# Antibody Fv against a bacterial DUF433 domain-containing protein

The most distinctive feature of this site is a phenylalanine that a helix holds out toward the antibody. Acidic residues lie on the same helix, and a loop rich in proline and tyrosine follows it. The target is a DUF433 domain-containing protein from Bacteria, and the binder is an antibody Fv, a heavy-chain and a light-chain variable domain. Everything here, structures and outcomes alike, is computed by a structure prediction model and has not been tested in the laboratory.

Target sequence: MSTTPETMTTYEHVQLDSKGVPVIVGTTMKVVELVMAQMAYGWSPEELHFQHPYLTLGQIHSALAYYWDHKEELDADIERRRQYAEDERRNAGLSPLAGKLHKQKFPS

Starting design: VH: QVQLQESGPGLVKPSETLSLTCAVSGHSISSGDVLGWIRQPPGRGLEWIGSILNSKPTKTNPSLKSRATISVDTSKNQFSLKLNSVTAADTAVYYCARVDYSMGVFAYWGQGTLVTVSS VL: DIQLTQSPSFLSASVGDRVTIICRASQGIENALAWYQQKPGKAPKLLIYAASNLQSGVPSRFSGSGSGTEFTLTISSLQPEDFATYYCQQVMQYPLTFGQGTKVEIK

In silico complex, binder last:
């Protein structure tokens, strides 16, 4: 099923997909995924660009600005994603490696 | 007016190290610059060698089996390629290039320099 | 690795012709594709980025389209200075890869 982004935001490079999830226009990169990568690795915007060569610095900075302007909502979403992954790991009795494989199935 | 210019020996013997330097003018290499090397064997297509985010770990083409090292010298406004253990298959025109921040692709290229690997 | 295959590899055309070059990716790359023009003895010159965005200073007769796995470069009315080799490049993931090239020759 093709899901076309339905709602533009006031941020040139950020739109909401059909489920209301903020994504970078023209890509499948969710704003929360970019923020989670930054939190996990301590990556600067330049390192995010290097690790994701299809993303421009304009796109990355726009996504990060969107995050800061919607911080409470997106932090809650990040915490829900973290809690879901931890619950799946605990319920499965898995090692950290096995938990990473299980996380590939958690909702986005 | 960003300009890039490759320099280095045009002839390298098999098993030795190919060393090239790219001088950048009209732009100071900064923390956000992604710099790269691309090569083209005579009469053939383009092959990405690798990229570096100014002084950070590089990404290189796995086809080169870790023989390529890219480095940056910001005090000289230059970046470099070393390719170890060369063979005749490494004969090519070598280009240095810089990614444009707003486009995410190599927008600024050197003129290229031919390196011949021959006994 | 993502392979890019260009069609055709060679074409002969006359000034004024509409020229279409296709680049097919071995897996989805969204819009992460660039087009370059290369004349003999010269470095590649960026024409198109993000599949459809025309680089500044590139004539408007050049256009790009497509997304996912199939991309097209179009020259609406071929000019004498357009006889060159054209390459697509993906920037979706490492290693970065180029198509094999399409040489456009004068008929």

Residues are numbered sequentially along each chain, not by an antibody scheme. The phenylalanine is the target's Phe50, and the acidic residues are Glu46 and Glu47. In the starting model, heavy-chain Val34, Leu53 and Lys59 surround Phe50, and heavy-chain Lys56 forms a salt bridge with Glu47. The light chain covers the loops: Glu30 bonds to Thr28, while Val91, Met92 and Tyr94 line the stretch from Phe50 to Tyr54.

Each variant below is compared with the baseline, the best design so far.

## Heavy-chain G104S

Heavy-chain Gly104 sits in CDR-H3 and only grazes the target's His49, Pro53 and Thr56. The mutation adds a small hydroxyl side chain.

Binding to the target under G104S is predicted to be improved, and the variant becomes the baseline. Ser104 now rests against Tyr54 and hydrogen-bonds to the backbone of Leu55. Some contacts elsewhere disappear, including the Lys56 salt bridge with Glu47. A likely reason for the gain is that serine offers the loop a polar partner where glycine has no side chain.

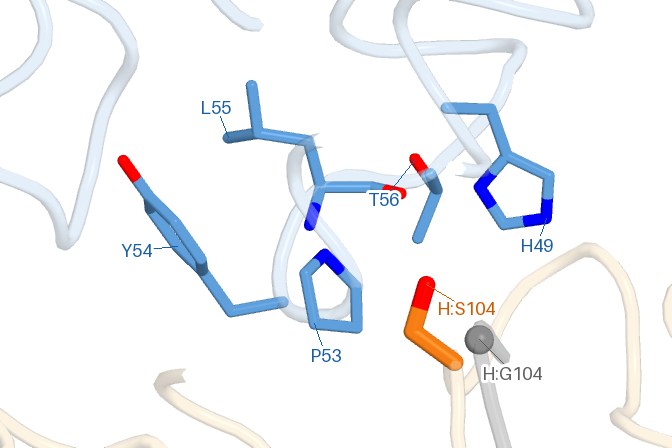
Heavy-chain G104S beside the target's His49, Pro53, Tyr54, Leu55 and Thr56, with the old side chain in gray, the new one in orange and target residues in blue. In every panel, a dashed line is a polar contact in that particular model; some don't hold up in repeat predictions, and the text doesn't count them.

## Heavy-chain S31N

Heavy-chain Ser31, in CDR-H1, lies at the edge of the interface, just within reach of the target's Glu46. Asparagine is larger but still polar and uncharged.

Predicted consequence of S31N: preserved binding, with the baseline unchanged. Asn31 makes the same slight contact with Glu46, which probably explains why so little changes.

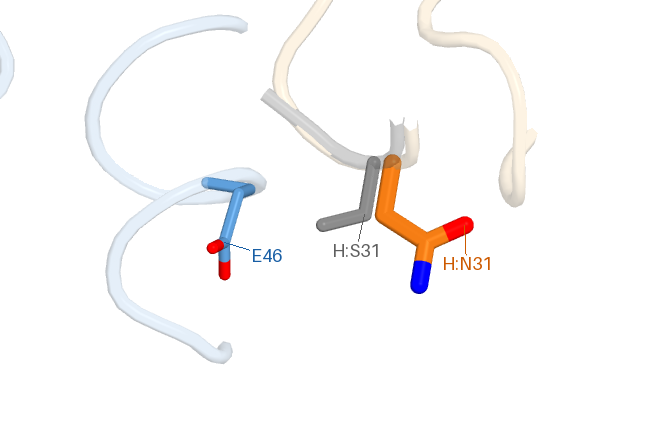
Heavy-chain S31N near the target's Glu46.

## Heavy-chain V34G

Heavy-chain Val34, in CDR-H1, sits directly against the target's Phe50. The mutation removes its whole side chain.

Our calculations indicate that V34G strongly disfavors complex formation with the target, so Val34 stays. Gly34 has no lasting contact with the target. Heavy-chain Lys56 regains its salt bridge with Glu47, and Tyr101 moves onto Glu46 and His49, but these gains do not rescue the prediction. The probable cause is the loss of a hydrophobic surface against Phe50.

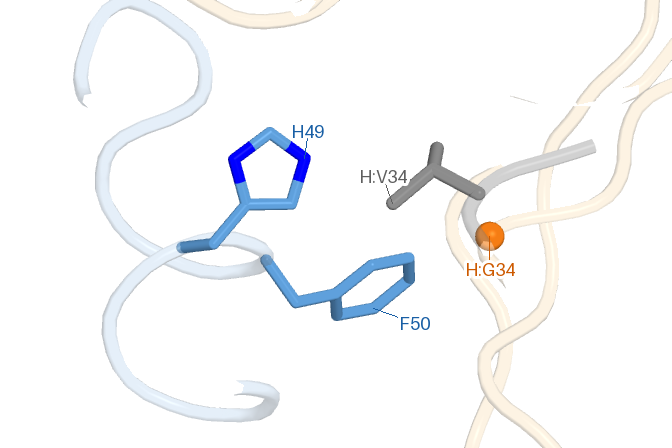
Heavy-chain V34G near the target's His49 and Phe50.

## Heavy-chain K59G

Heavy-chain Lys59, in CDR-H2, lays its long side chain along the target's Phe50. Glycine leaves that space empty.

Evaluated K59G: this variant is predicted to bind far more weakly than the baseline, which is kept. The model does not settle on a trustworthy placement for the complex, so no new contacts can be read from it. Losing the lysine's cover over Phe50 is a plausible cause.

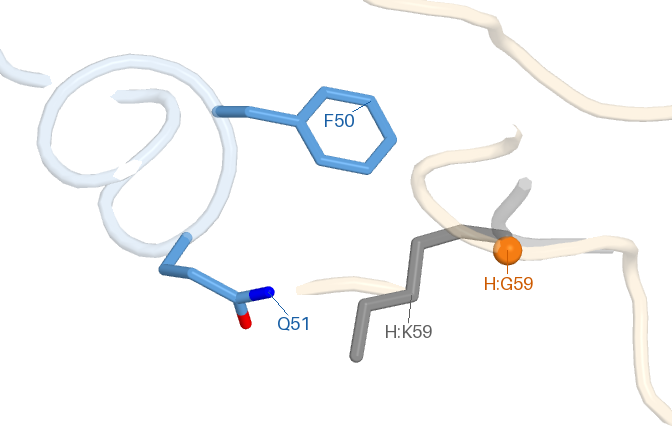
Heavy-chain K59G near the target's Phe50 and Gln51, with the variant laid onto the earlier design's pose.

## Heavy-chain S31Y / light-chain E30T

This variant returns to heavy-chain Ser31, at the edge near the target's Glu46, and also changes light-chain Glu30 in CDR-L1. Glu30 hydrogen-bonds to both the side chain and the backbone of the target's Thr28.

Relative to the baseline, S31Y/E30T is predicted to make the interaction with the target weaker, and neither mutation is kept. Heavy-chain Tyr31 now lies against Glu46, but light-chain Thr30 only skims Gly26, Thr27 and Thr28. Heavy-chain Ser104 also loses its packing against Tyr54. The shorter threonine's lost hydrogen bonds may matter most, though the pair cannot show which mutation is responsible.

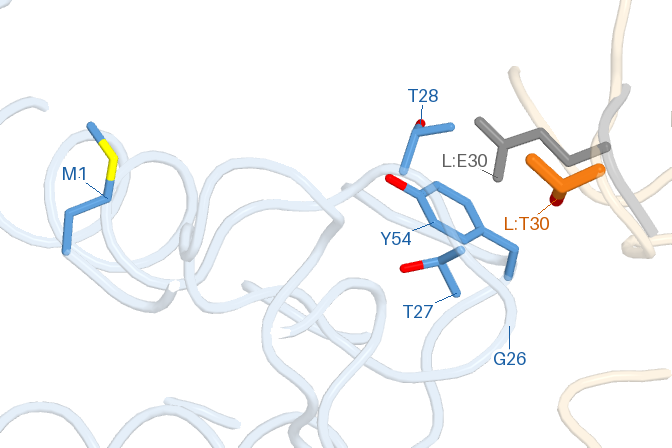
Light-chain E30T near the target's Met1, Gly26, Thr27, Thr28 and Tyr54.

## Heavy-chain G32R / light-chain Y94F

Heavy-chain Gly32, in CDR-H1, brushes the target's Glu46, His49 and Leu57. Light-chain Tyr94, in CDR-L3, covers Phe50 and Pro53 and hydrogen-bonds to the backbone of Phe50.

Binding to the target under G32R/Y94F is predicted to be impaired, and the baseline stands. Arg32 reaches Glu46, a sensible pairing of opposite charges. Phe94 keeps the aromatic contact with Phe50 and Pro53 and adds Gln51, but without a hydroxyl it cannot make the hydrogen bond. That loss may outweigh the gains, although the two effects are not separated.

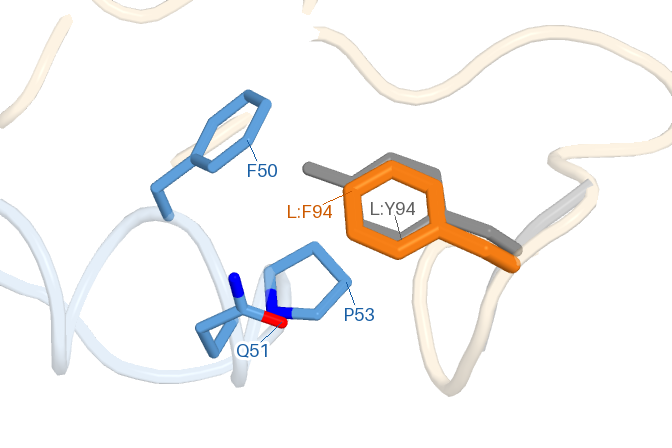
Light-chain Y94F near the target's Phe50, Gln51 and Pro53.

## Heavy-chain L53W

Heavy-chain Leu53, in CDR-H2, nestles against the target's Glu46 and Phe50. Tryptophan keeps the position hydrophobic but is much bulkier.

Predicted consequence of L53W: weakened binding, so Leu53 remains. Trp53 touches Glu46, Glu47 and Phe50, more of the target than leucine does. The contacts therefore do not explain the result; the extra bulk may simply fit poorly.

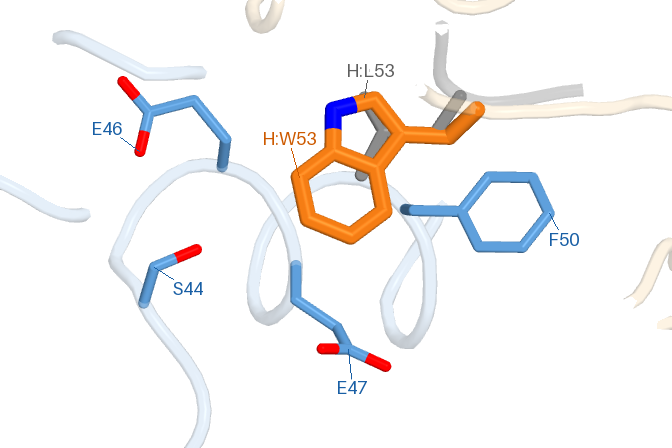
Heavy-chain L53W near the target's Ser44, Glu46, Glu47 and Phe50.

## Heavy-chain M103H/S104I

Both mutations are in CDR-H3. Heavy-chain Met103 just touches the target's Thr56, while Ser104 sits against Tyr54 and hydrogen-bonds to the backbone of Leu55.

Our calculations indicate that M103H/S104I disfavors complex formation with the target, and the baseline is unchanged. His103 makes no lasting contact. Ile104 spreads over His49, Tyr54 and Thr56, and heavy-chain Lys56 recovers its salt bridge with Glu47. Isoleucine cannot replace serine's hydrogen bond, which is a possible reason, but the effect of M103H is not isolated.

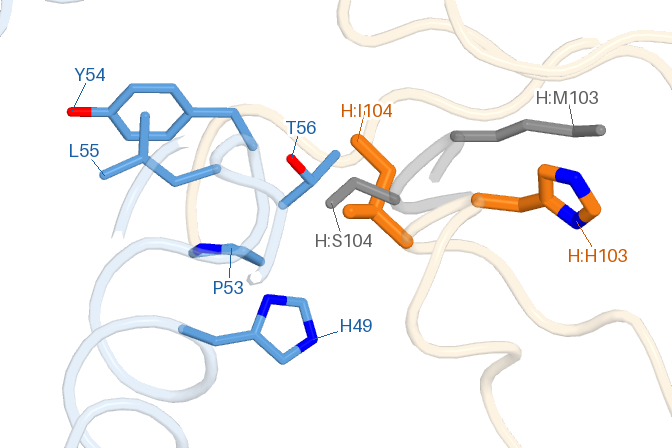
Heavy-chain M103H and S104I near the target's His49, Pro53, Tyr54, Leu55 and Thr56.

## Heavy-chain S104N

Here heavy-chain Ser104 changes alone, putting the same contacts with the target's Tyr54 and Leu55 at stake. Asparagine is polar too, but larger.

Evaluated S104N: this variant is predicted to bind more weakly than the baseline, and Ser104 is retained. Asn104 hydrogen-bonds to the backbone of Pro53, Tyr54 and Leu55 and packs against Pro53 and Thr56. On paper that is a richer set of contacts, so the contacts do not account for the loss.

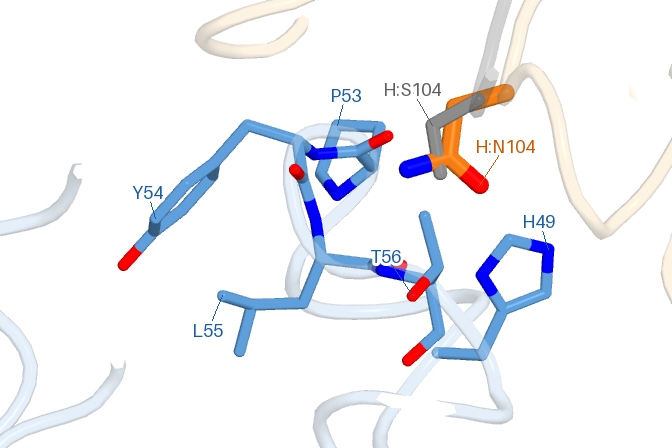
Heavy-chain S104N near the target's His49, Pro53, Tyr54, Leu55 and Thr56.

## Heavy-chain L53V/Y101Q

Heavy-chain Leu53 rests on the target's Glu46 and Phe50. Heavy-chain Tyr101, in CDR-H3, only grazes Thr56 and Leu57. The variant shortens the first and makes the second a polar, non-aromatic residue.

Relative to the baseline, L53V/Y101Q is predicted to make the interaction with the target much weaker, and neither mutation is carried forward. Val53 keeps Phe50 but loses Glu46. Gln101 lies against Leu57 and forms a backbone-to-backbone hydrogen bond with it, and the Lys56 salt bridge with Glu47 returns. Valine's smaller hydrophobic surface may contribute, but the pair leaves the blame unassigned.

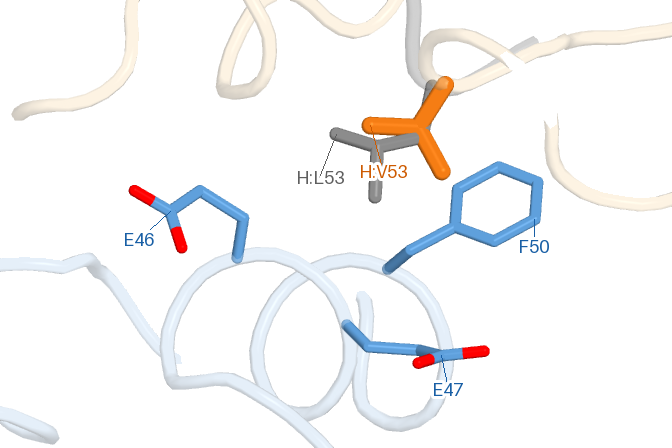
Heavy-chain L53V near the target's Glu46, Glu47 and Phe50.

## Light-chain Q93F

Light-chain Gln93, in CDR-L3, makes only a slight contact with the target's Pro53. Phenylalanine offers a large aromatic ring instead.

Binding to the target under Q93F is predicted to be impaired, and Gln93 stays. Phe93 does not settle against the target at all, even though heavy-chain Lys56 and Tyr101 gain contacts with Glu47 and Leu57. A hydrophobic ring that finds no partner is a likely liability.

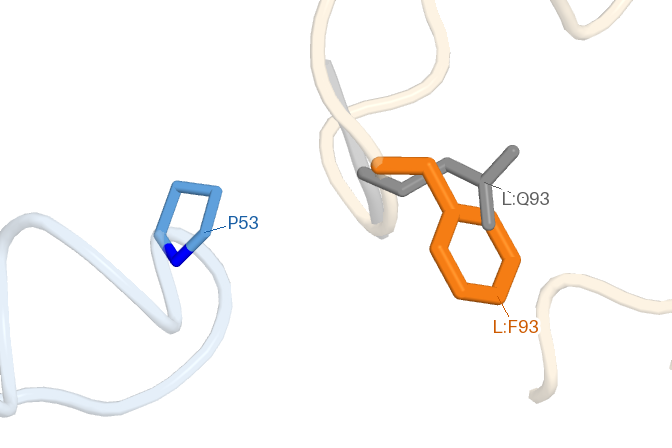
Light-chain Q93F near the target's Pro53.

## Heavy-chain Y101L

Heavy-chain Tyr101 again changes, this time alone. In the baseline it only grazes the target's Thr56 and Leu57.

Predicted consequence of Y101L: strengthened binding, and Leu101 joins Ser104 in the new baseline. Leu101 packs against His49 and Leu57 and forms a backbone-to-backbone hydrogen bond with Leu57. The Lys56 salt bridge with Glu47 returns, and Ser104 gives up its packing on Tyr54 but hydrogen-bonds to His49. A compact hydrophobic side chain probably suits Leu57 better than tyrosine does.

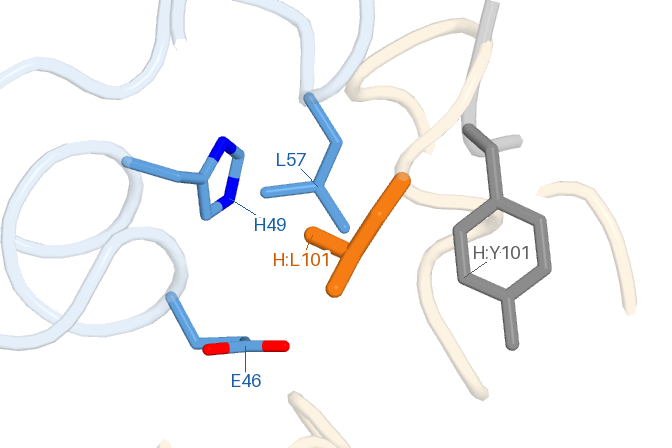
Heavy-chain Y101L near the target's Glu46, His49 and Leu57.

## Heavy-chain P57M / light-chain L96F

Heavy-chain Pro57, in CDR-H2, just meets the target's Phe50, and light-chain Leu96, in CDR-L3, just meets Pro53. Both mutations install larger hydrophobic side chains.

Our calculations indicate that P57M/L96F favors complex formation with the target, and both mutations enter the baseline. Met57 extends across Trp43, Glu47, Phe50 and Gln51, while Phe96 packs against Pro53. The added hydrophobic contact is the likely reason, though the share due to each mutation is unknown.

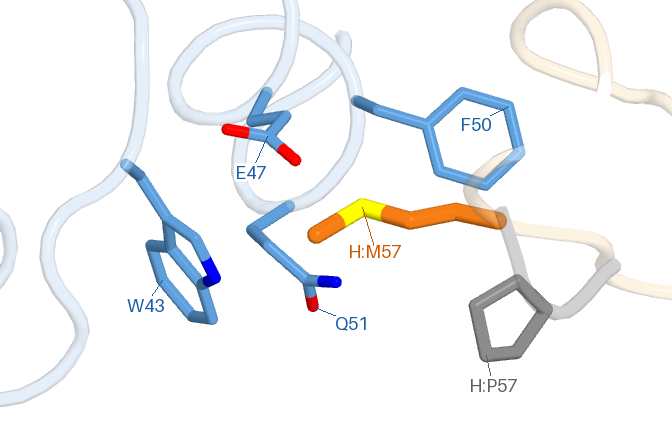
Heavy-chain P57M near the target's Trp43, Glu47, Phe50 and Gln51.

## Heavy-chain G32S / light-chain N31S

Heavy-chain Gly32 lightly touches the target's Glu46, and light-chain Asn31, in CDR-L1, lightly touches Gly26. Both become serine.

Evaluated G32S/N31S: this variant is predicted to bind about as strongly as the baseline, which is kept. Heavy-chain Ser32 gains a hydrogen bond to Glu46, but light-chain Ser31 loses its contact and neighboring Glu30 no longer packs against Thr28. Small gains and losses may cancel.

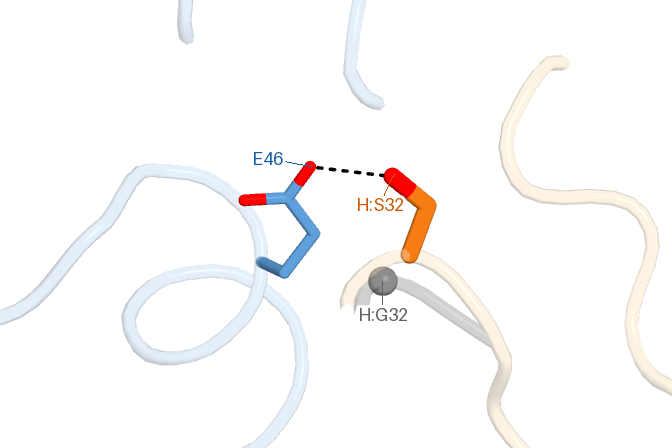
Heavy-chain G32S near the target's Glu46.

## Light-chain M92W

Light-chain Met92, in CDR-L3, sits against the target's Tyr54. Tryptophan is larger and aromatic.

Relative to the baseline, M92W is predicted to make the interaction with the target neither stronger nor weaker, and Met92 remains. Trp92 covers the same Tyr54 and no other target residue, so either hydrophobic side chain seems to serve.

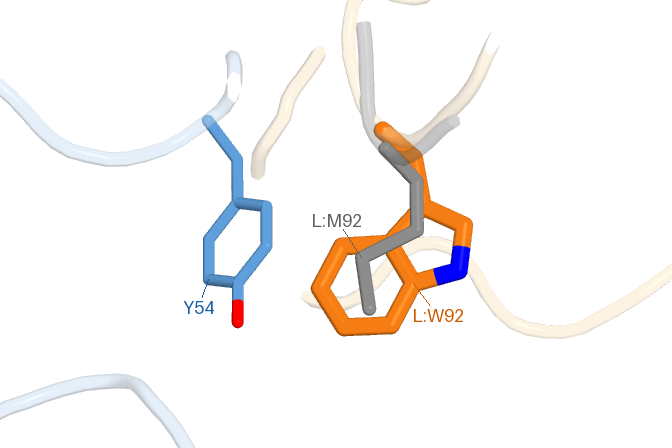
Light-chain M92W near the target's Tyr54.

## Heavy-chain S51V/S104Q

Heavy-chain Ser51, in CDR-H2, packs against the target's Phe50. Heavy-chain Ser104 now hydrogen-bonds to His49 and to the backbone of Leu55 and Thr56.

Binding to the target under S51V/S104Q is predicted to be severely impaired, and both serines are kept. Val51 still meets Phe50. Gln104 packs against His49 and Thr56 but bonds only to the backbone of Pro53, and Leu101 loses its backbone hydrogen bond with Leu57. The longer glutamine may disturb CDR-H3, but S51V could also contribute.

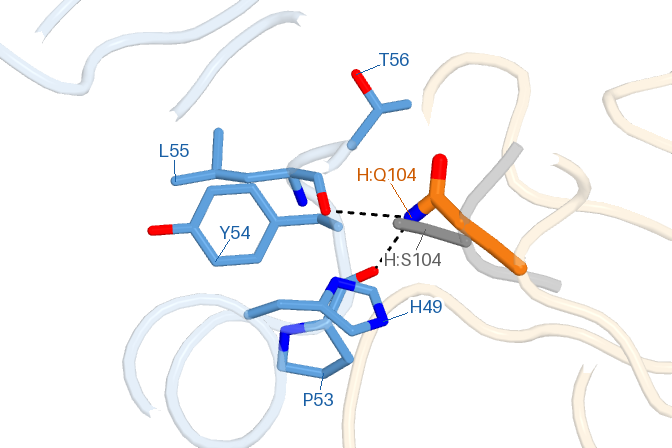
Heavy-chain S104Q near the target's His49, Pro53, Tyr54, Leu55 and Thr56.

## Heavy-chain T58R/M103K

Heavy-chain Thr58, in CDR-H2, and Met103, in CDR-H3, make only slight contacts with the target's Phe50 and Thr56 respectively. Both become long and positively charged.

Predicted consequence of T58R/M103K: preserved binding, with the baseline unchanged. Arg58 and Lys103 touch the same residues just as lightly, while Ser104 and light-chain Glu30 each lose some packing. Neither new charge finds an acidic partner, which may be why nothing is gained.

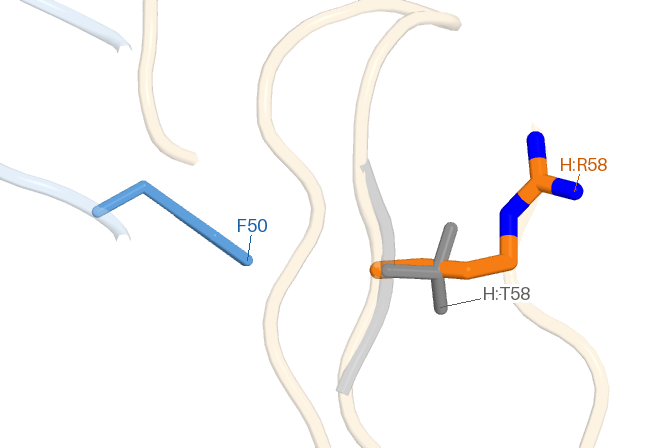
Heavy-chain T58R near the target's Phe50.

## The resulting design

The overall best design carries heavy-chain G104S, Y101L and P57M with light-chain L96F. It is predicted to bind far more strongly than the starting design, and its modelled interface is moderately confident.

Final design: VH: QVQLQESGPGLVKPSETLSLTCAVSGHSISSGDVLGWIRQPPGRGLEWIGSILNSKMTKTNPSLKSRATISVDTSKNQFSLKLNSVTAADTAVYYCARVDLSMSVFAYWGQGTLVTVSS VL: DIQLTQSPSFLSASVGDRVTIICRASQGIENALAWYQQKPGKAPKLLIYAASNLQSGVPSRFSGSGSGTEFTLTISSLQPEDFATYYCQQVMQYPFTFGQGTKVEIK

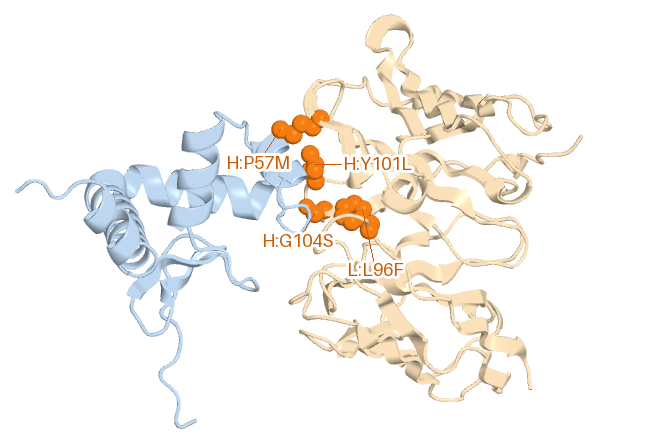
The whole final complex, with the target in pale blue, the binder in pale orange and the side chains that differ from the start as orange spheres.

## What this target wants from a binder

The predictions favor a hydrophobic enclosure around the target's Phe50. Heavy-chain Val34 and Lys59 matter most clearly, since replacing either with glycine is predicted to be very costly. Heavy-chain position 53 favors leucine: tryptophan is worse, and valine fails in a pair that leaves its own effect uncertain. Methionine at heavy-chain 57 and phenylalanine at light-chain 96 do well together, adding contact with Phe50 and Pro53.

Against the loop after the helix, heavy-chain 104 favors a small polar serine. Glycine and asparagine are predicted to be worse, and isoleucine and glutamine appear only in weaker pairs. Heavy-chain 101 favors leucine, next to Leu57, over tyrosine.

On the light chain, Glu30 and Tyr94 supply hydrogen bonds worth keeping, though each was changed only alongside another mutation. Position 92 accepts methionine or tryptophan.

The predictions advise against emptying the pocket around Phe50, enlarging Ser104, or placing an aromatic ring at light-chain 93, where it finds nothing to touch. Counting contacts is not enough: both L53W and S104N touch plenty of the target and are still predicted to bind more weakly.